# Substitutions in a minibinder against a DUF1934 domain-containing protein

Target, a DUF1934 domain-containing protein from Erysipelotrichaceae: MVCRNLEMNVPGSFLLSIMMAEMRVHVKFTQYDLLENRSSVIADGNGILSGSRLMYLEKENPSAKNEILFEEGRIVLKRMADVSSETELLEGKPGMAKVTSPYGEMYLETSLERFSCSEEVWEAVYRILSDGEPVVYQRLVWEISPSEDDLHAGKQNMD

Starting 73-residue minibinder: SVDEFFDEKMEWLKNYNPNLYKRSKKFLEKFRENVKKFVAERGGIFTDEDKEMIKKFFQPIGLFFGSPLPPMP

In silico complex, binder last:
């Protein structure tokens, strides 16, 4: 299941307009460690949604810029700071996570187990592998809702 | 030295979250080797700026490996 099955069927000019539009949202991003059965709320605040791209700041480190691209069959999570990471998750085949610092780039293989999305919730479950061994097993959940400013404008996603 | 600084931070991680330490050790050892190579190519000078960058590397490791870390001491 992909977030944009119905939206991606619209005419190309309409899709381009959606991809350029930015909407202020509230984002709650929760990370579930499935190896240790723990969870953490990483972000809980303002974000920007532009088509399939969501941008937000971390609760504990607001200087780090976070971006997720949630497309059919491909999810890319970027964290941009002095040390940056880019995690690519691919449906049906191995993906790659890259960590970049002044000392170079480092890579680990990713394995997407499942994903789902609706207008309000994006979810991915995946592993990261080191020499073929799962060293990360996570469920990532983004809860996305219109900002309170947009609610005052009289528009709500009721359905 | 690079190794001494890394040993100190790896020991902190091991004490703070031994499961995360175990899971991330190979990746962090590769990072150590990258830092050592960079410092060697720069004439062996290991700066306070390098130390700060190494500490900053550990924070995304916590997020990356599913167990967020506090700021490094």
């Amino acid at each position: 299941m992909v977030c944009r099955n119905l939206e991606m069927n619209v005419p190309g000019s309409f899709l381009l307009s959606i991809m350029m539009a930015e909407m202020r949202v509230h984002v709650k991003f929760t990370q579930y460690d499935l190896l240790e059965n723990r969870s953490s709320v990483i972000a809980d605040g303002n974000g920007i949604l532009s088509g399939s791209r969501l941008m937000y700041l971390e609760k504990e480190n607001p200087s780090a810029k976070n971006e997720i691209l949630f497309e059919e069959g491909r999810i890319v999570l970027k964290r941009m700071a002095d040390v940056s990471s880019e995690t690519e998750l691919l449906e049906g085949k191995p993906g790659m996570a890259k960590v970049t610092s002044p000392y170079g780039e480092m890579y680990l293989e990713t394995s997407l187990e499942r994903f789902s999305c609706s207008e309000e919730v994006w979810e991915a479950v995946y592993r990261i592998l080191s020499d073929g061994e799962p060293v990360v097993y996570q469920r990532l959940v983004w809860e996305i809702s219109p900002s309170e400013d947009d609610l005052h404008a009289g528009k709500q996603n009721m359905d | 030295s690079v190794d001494e600084f890394f040993d100190e931070k790896m020991e902190w991680l091991k004490n703070y979250n031994p499961n995360l330490y175990k899971r991330s050790k190979k990746f962090l050892e590769k990072f150590r080797e990258n830092v050592k190579k960079f410092v060697a190519e720069r004439g062996g000078i290991f700066t306070d700026e390098d130390k700060e960058m190494i500490k900053k590397f550990f924070q995304p490791i916590g997020l990356f490996f599913g167990s967020p870390l506090p700021p490094m001491p």

The site spanned the target's strands, including hydrophobic V99, M106, L108 and I128, and loops bearing D82 and Y103. The binder engaged it mainly through helices 2 and 3. All structures and outcomes were computed, with nothing measured in the laboratory. Each trial was compared with the working design, the best up to that point.

## F27L and L63D

F27L with L63D gave a predicted loss in affinity and was discarded. In helix 2, the smaller L27 kept target M106 and L108 but lost V99. In helix 3, L63 had packed against target I42 and R79. D63 formed a salt bridge with R79 but approached target E58, a like charge. Either lost packing or repulsion could have been responsible.

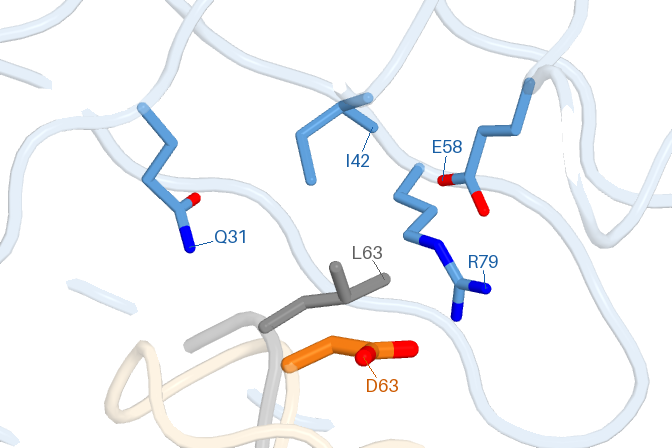
L63D near target Q31, I42, E58 and R79, with the old side chain gray, the new one orange and target residues blue. Only one of the repeated predictions is pictured each time, with dashes for its possible hydrogen bonds; the text goes by what most predictions agree on, which may be fewer bonds.

## M53I and G66A

M53I with G66A was a computed improvement and became the working design. In helix 3, the branched I53 kept methionine's packing on target P102 and Y103 but lost D82. Loop residue G66 had only grazed the target, whereas A66 made a backbone hydrogen bond to target E58. Binder I54 also reached target Y103. Alanine may have steadied the loop, but this trial did not separate the substitutions.

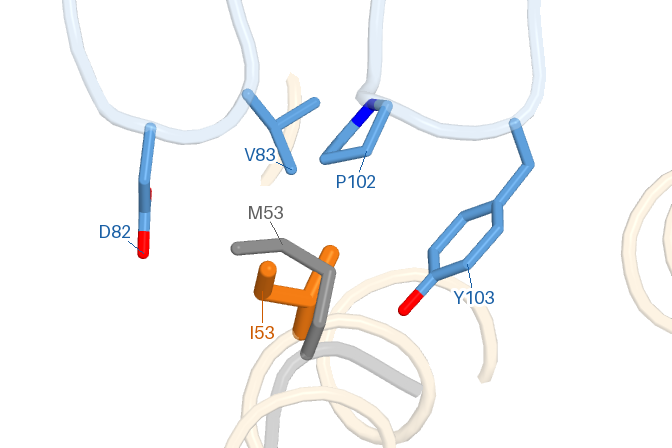
M53I near target D82, P102 and Y103, with the old binder superimposed on the new pose.

## N34Q and L63Y

The computed outcome of N34Q with L63Y was negative for binding, and neither was kept. In helix 2, the longer Q34 turned marginal contacts into packing on target G104 and M106 and a hydrogen bond to the E105 backbone. Y63 lay against target R79, and its backbone hydrogen bond moved from target S85 to Q31. The pose shifted, separating binder I54 from target Y103.

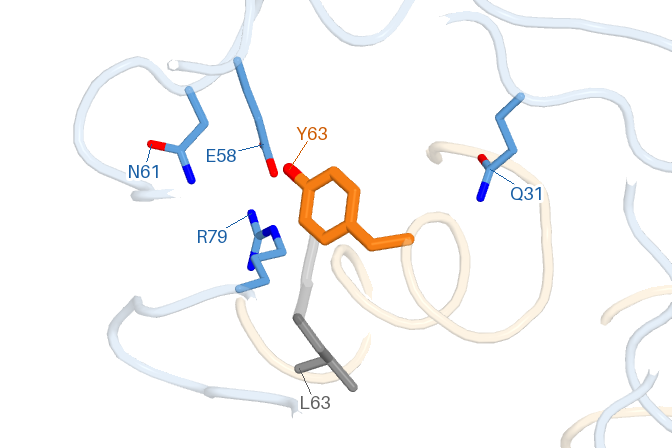
L63Y near target Q31, E58 and R79, with the old binder superimposed on the new pose.

## L63E and F64M

L63E with F64M loosened the binder's predicted hold and was dropped. E63 packed on target R79 but, like D63, placed a negative charge near target E58. In helix 3, F64 had contacted target S85, A97, V99, I128 and V136. In a shifted pose, M64 retained only V99 and I128 and added a backbone hydrogen bond to Q138. Flexible methionine probably covered this patch less well.

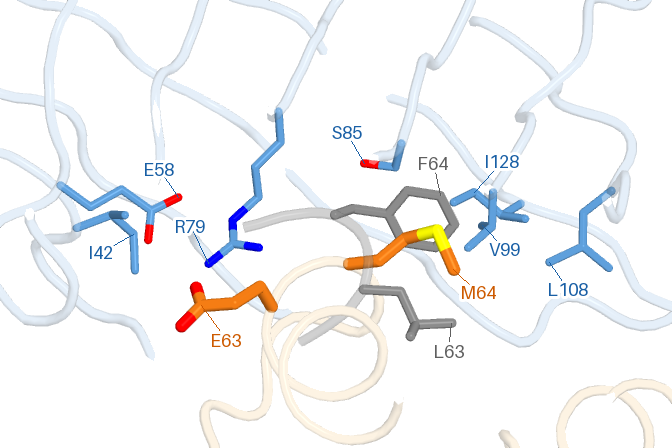
F64M and L63E near target E58, R79, V99 and I128.

## I54W and S67D

Predicted affinity was severely compromised by I54W with S67D, and the pair was rejected. I54 had rested on target Y103, but tryptophan found no stable contact, perhaps being too bulky. Loop residue S67 had made little contact, while D67 formed a salt bridge with target R38. The pose moved, and binder I61 lost target Q31 and D33.

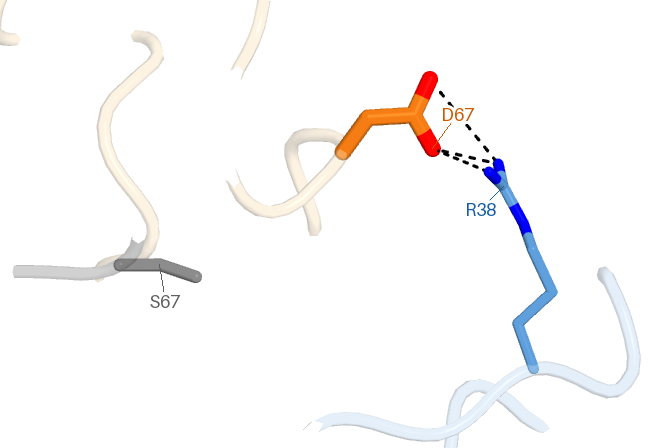
S67D near target R38, with the old binder superimposed on the new pose.

## D50W and I53R

D50W with I53R made the modelled binder far less sticky toward the target and was not retained. In helix 3, D50 had packed on target Y103 and hydrogen-bonded to it, while I53 had covered P102 and Y103. Both larger replacements merely brushed Y103 in an altered pose, suggesting that this loop needed closely fitting partners.

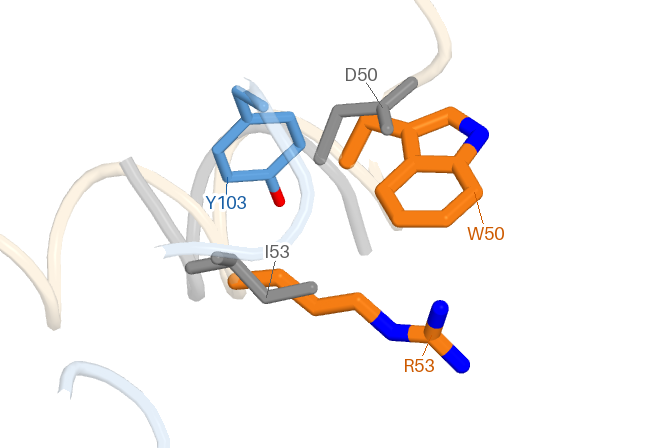
I53R and D50W near target Y103, with the old binder superimposed on the new pose.

## N34Q

N34Q alone gave essentially no change in predicted affinity and was not adopted. Unlike the shorter asparagine, Q34 packed on target Y103 and G104 and hydrogen-bonded to the E105 backbone, without evident benefit. This pointed to L63Y as the likely cause of the earlier paired loss.

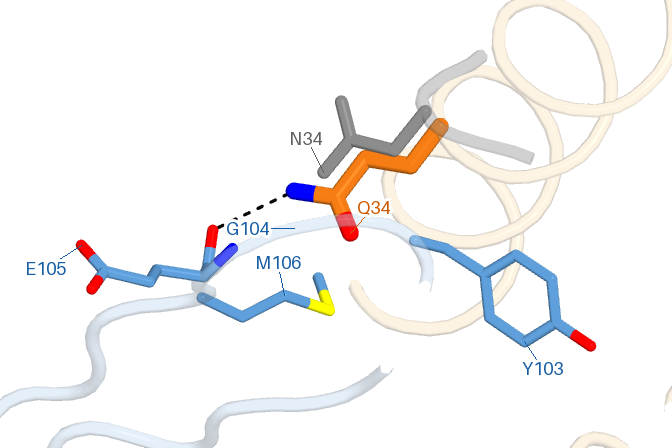
N34Q near target Y103, G104, E105 and M106.

## K56N and F65T

K56N with F65T was a computed setback and was discarded. Both lay in helix 3. Neutral N56 gave up lysine's salt bridge with target D82. F65 had packed against target F29, I42, Q138 and L140, whereas the small, polar T65 hardly reached the surface. The two losses could not be weighed separately here.

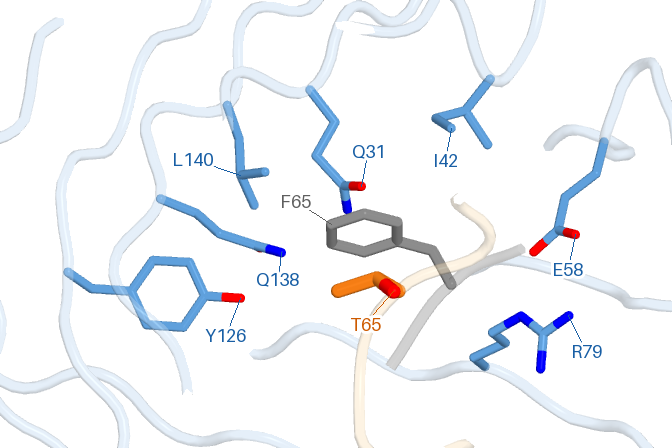
F65T near target Q31, I42, Q138 and L140.

## F38L and D50L

The computed outcome of F38L with D50L was strongly negative for binding, and the pair was dropped. F38 in helix 2 had packed on target P102 and Y103, and D50 had hydrogen-bonded to Y103, which a leucine side chain cannot do. The variant could not be placed reliably on the target, so its contacts were unknown.

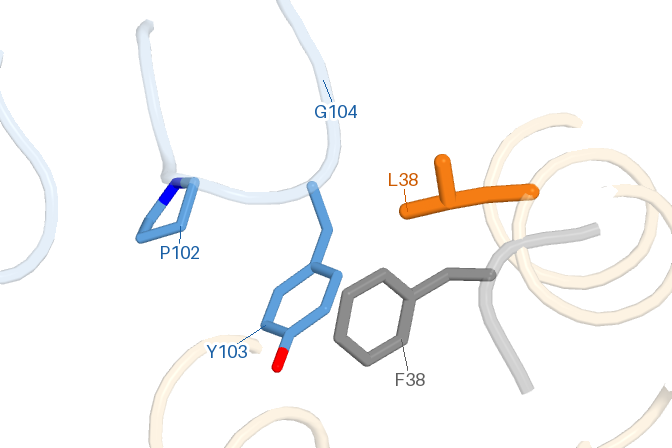
F38L near target P102, Y103 and G104.

## F64I and P68T

F64I with P68T left the predicted hold looser, and neither was kept. I64 retained only target I128 from phenylalanine's broad patch, suggesting that hydrophobicity without reach was insufficient. In the loop, T68 largely lost proline's packing on target S40, which may also have contributed.

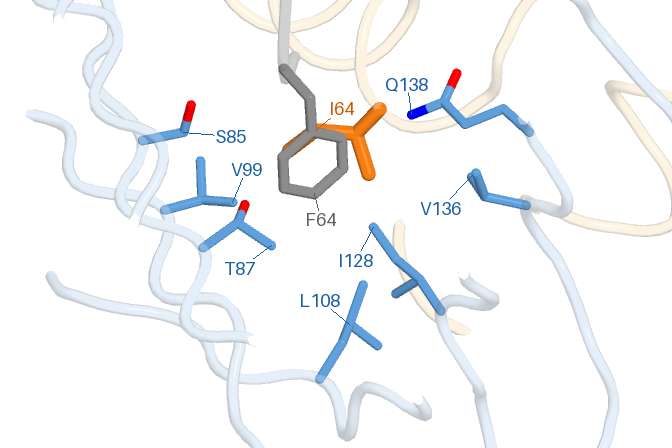
F64I near target S85, V99, I128 and V136.

## F64D

F64D compromised predicted affinity and was rejected. The short, charged aspartate lost the ring's packing, including on target A97, V99 and I128, and the pose shifted. This single substitution supported the inference that position 64 needed a large hydrophobic side chain.

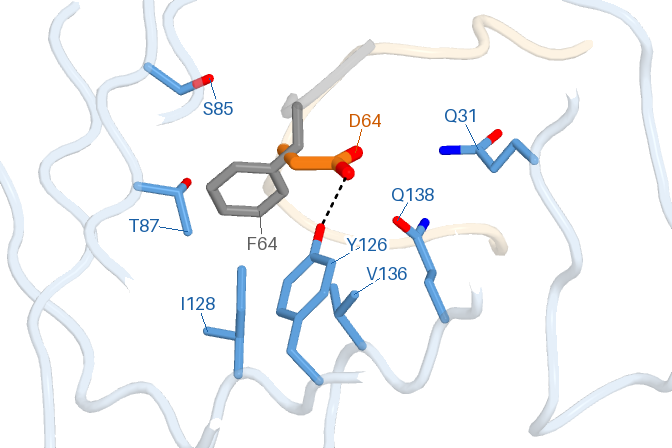
F64D near target Q31, I128, V136 and Q138.

## F27I and D50I

F27I with D50I rendered the modelled binder much less sticky and was discarded. I27 kept target L108 but lost M106. I50 still packed on target Y103 but could not supply aspartate's hydrogen bond. The pose shifted, and new salt bridges from binder R23 to target D33 and E36 apparently did not compensate.

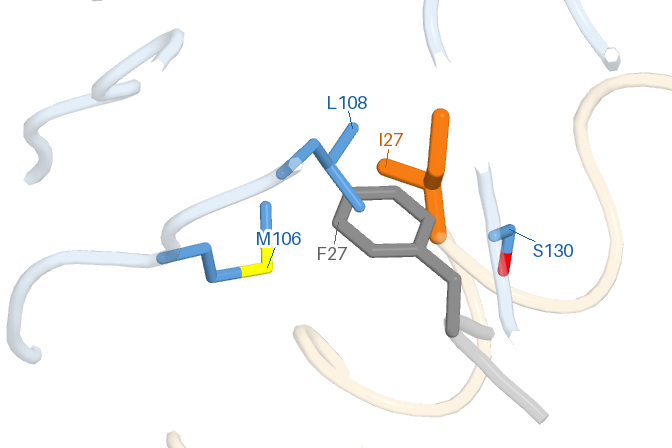
F27I near target M106, L108 and S130.

## P60F

P60F gave a predicted gain in affinity and was carried into the working design. In helix 3, proline had only skimmed target V135 and V136. In a shifted pose, phenylalanine packed on target V83, S85 and V99, and binder R23 gained a salt bridge with target D33. The ring probably filled an underused, largely nonpolar surface, and removing proline may also have favored the helix.

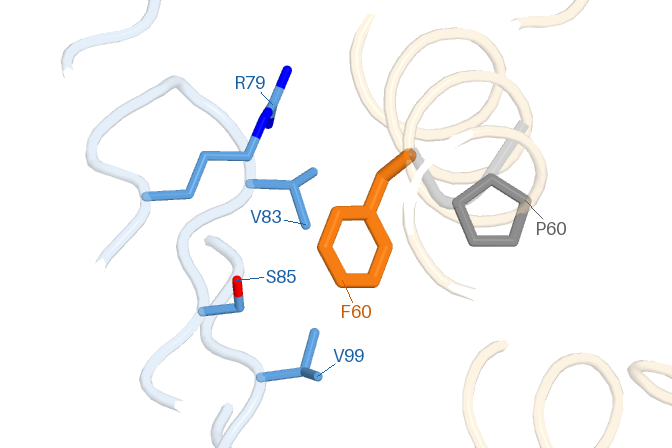
P60F near target V83, S85 and V99, with the old binder superimposed on the new pose.

## I53M

The reversion I53M was a neutral change in the predictions, so I53 stayed. Methionine kept target P102 and Y103 and regained D82, while binder K30 lost target M106. This suggested that G66A had driven the earlier paired gain, although F60 was now also present.

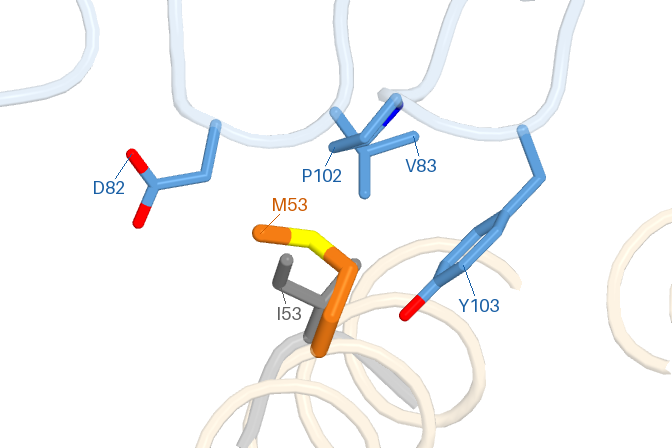
I53M near target D82, P102 and Y103.

## K56E

The computed outcome of K56E was about flat for binding, and K56 stayed. Glutamate still packed on target D82 but replaced the salt bridge with a like-charge approach. That bridge therefore seemed to contribute little, making F65T the likelier cause of the loss with K56N, albeit in an earlier design.

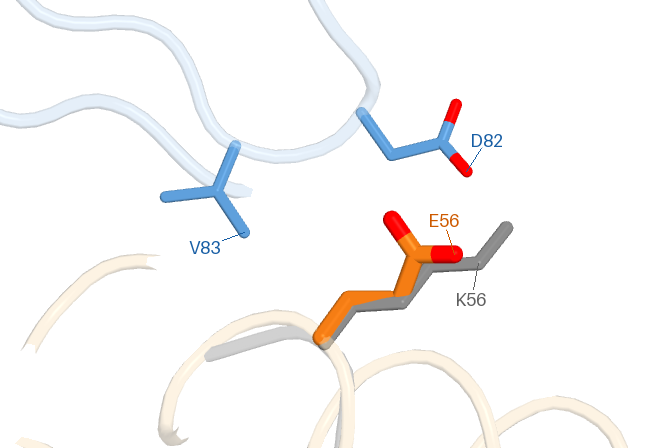
K56E near target D82 and V83.

## K56R

K56R left the predicted hold about as it was and was not adopted. Arginine preserved lysine's positive charge, packing and salt bridge with target D82, consistent with a tolerant position.

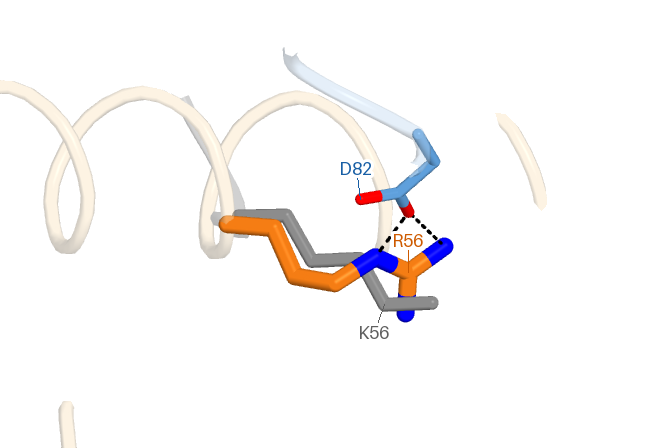
K56R near target D82.

## F38L

Predicted affinity was essentially unaltered by F38L alone, and F38 stayed. Leucine packed on target Y103 as phenylalanine had, and binder N34 gained contact there. This implicated D50L in the earlier large loss, although that trial had preceded P60F.

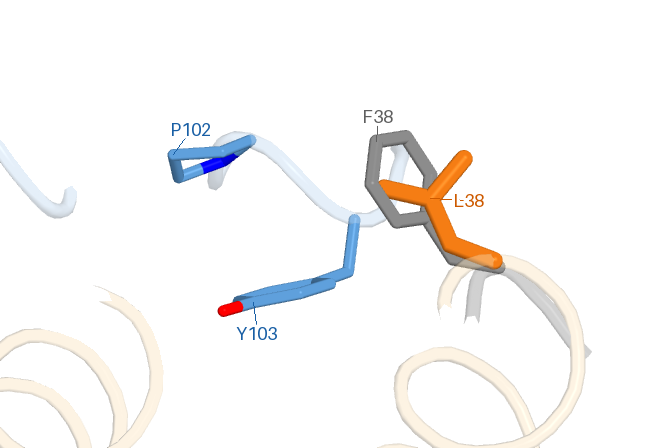
F38L near target P102 and Y103.

## F38E and F65M

F38E with F65M made the modelled binder neither noticeably more nor less sticky, and was not kept. E38 still lay against target Y103, presumably through its methylene groups. M65 preserved phenylalanine's packing on target V135 and V136. Neither position appeared to require a ring in this pose.

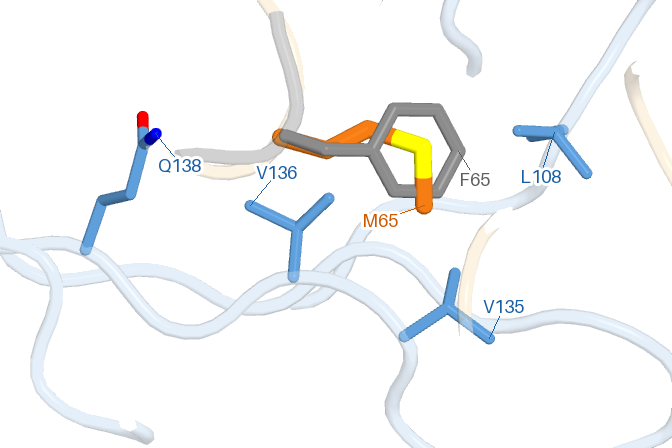
F65M near target L108, V135, V136 and Q138.

## The final design

The best design carried M53I, P60F and G66A and had a confidently modelled interface, with predicted binding far better than at the start.

Final sequence: SVDEFFDEKMEWLKNYNPNLYKRSKKFLEKFRENVKKFVAERGGIFTDEDKEIIKKFFQFIGLFFASPLPPMP

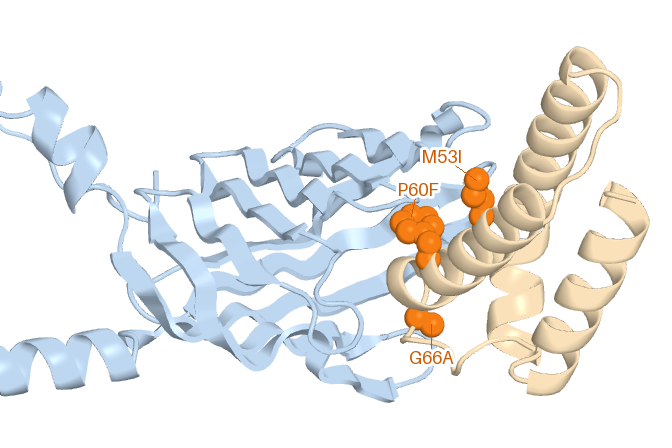
The final complex, with the target pale blue, the binder pale orange and side chains that differ from the start as orange spheres.

## What the predictions favored

The predictions favored broad hydrophobic coverage of the target's strands, with binder F27, F57, F60 and F64 converging on target V99. Single substitutions supported phenylalanine at 60 and 64. Smaller residues at 27 and acidic or aromatic residues at 63 appeared only in losing pairs, favoring F27 and L63 less directly. Position 65 accepted phenylalanine or methionine, and alanine was probably preferable to glycine at 66.

Target Y103 was the other apparent anchor, best served by a hydrogen bond from binder D50 and by isoleucine or methionine at 53. Every replacement of D50 accompanied a large predicted loss, though always alongside another substitution. Positions 34, 38 and 56 were tolerant. The predictions argued against shrinking the central aromatic residues, adding bulk at 50, 53 or 54, and trading packing for new salt bridges.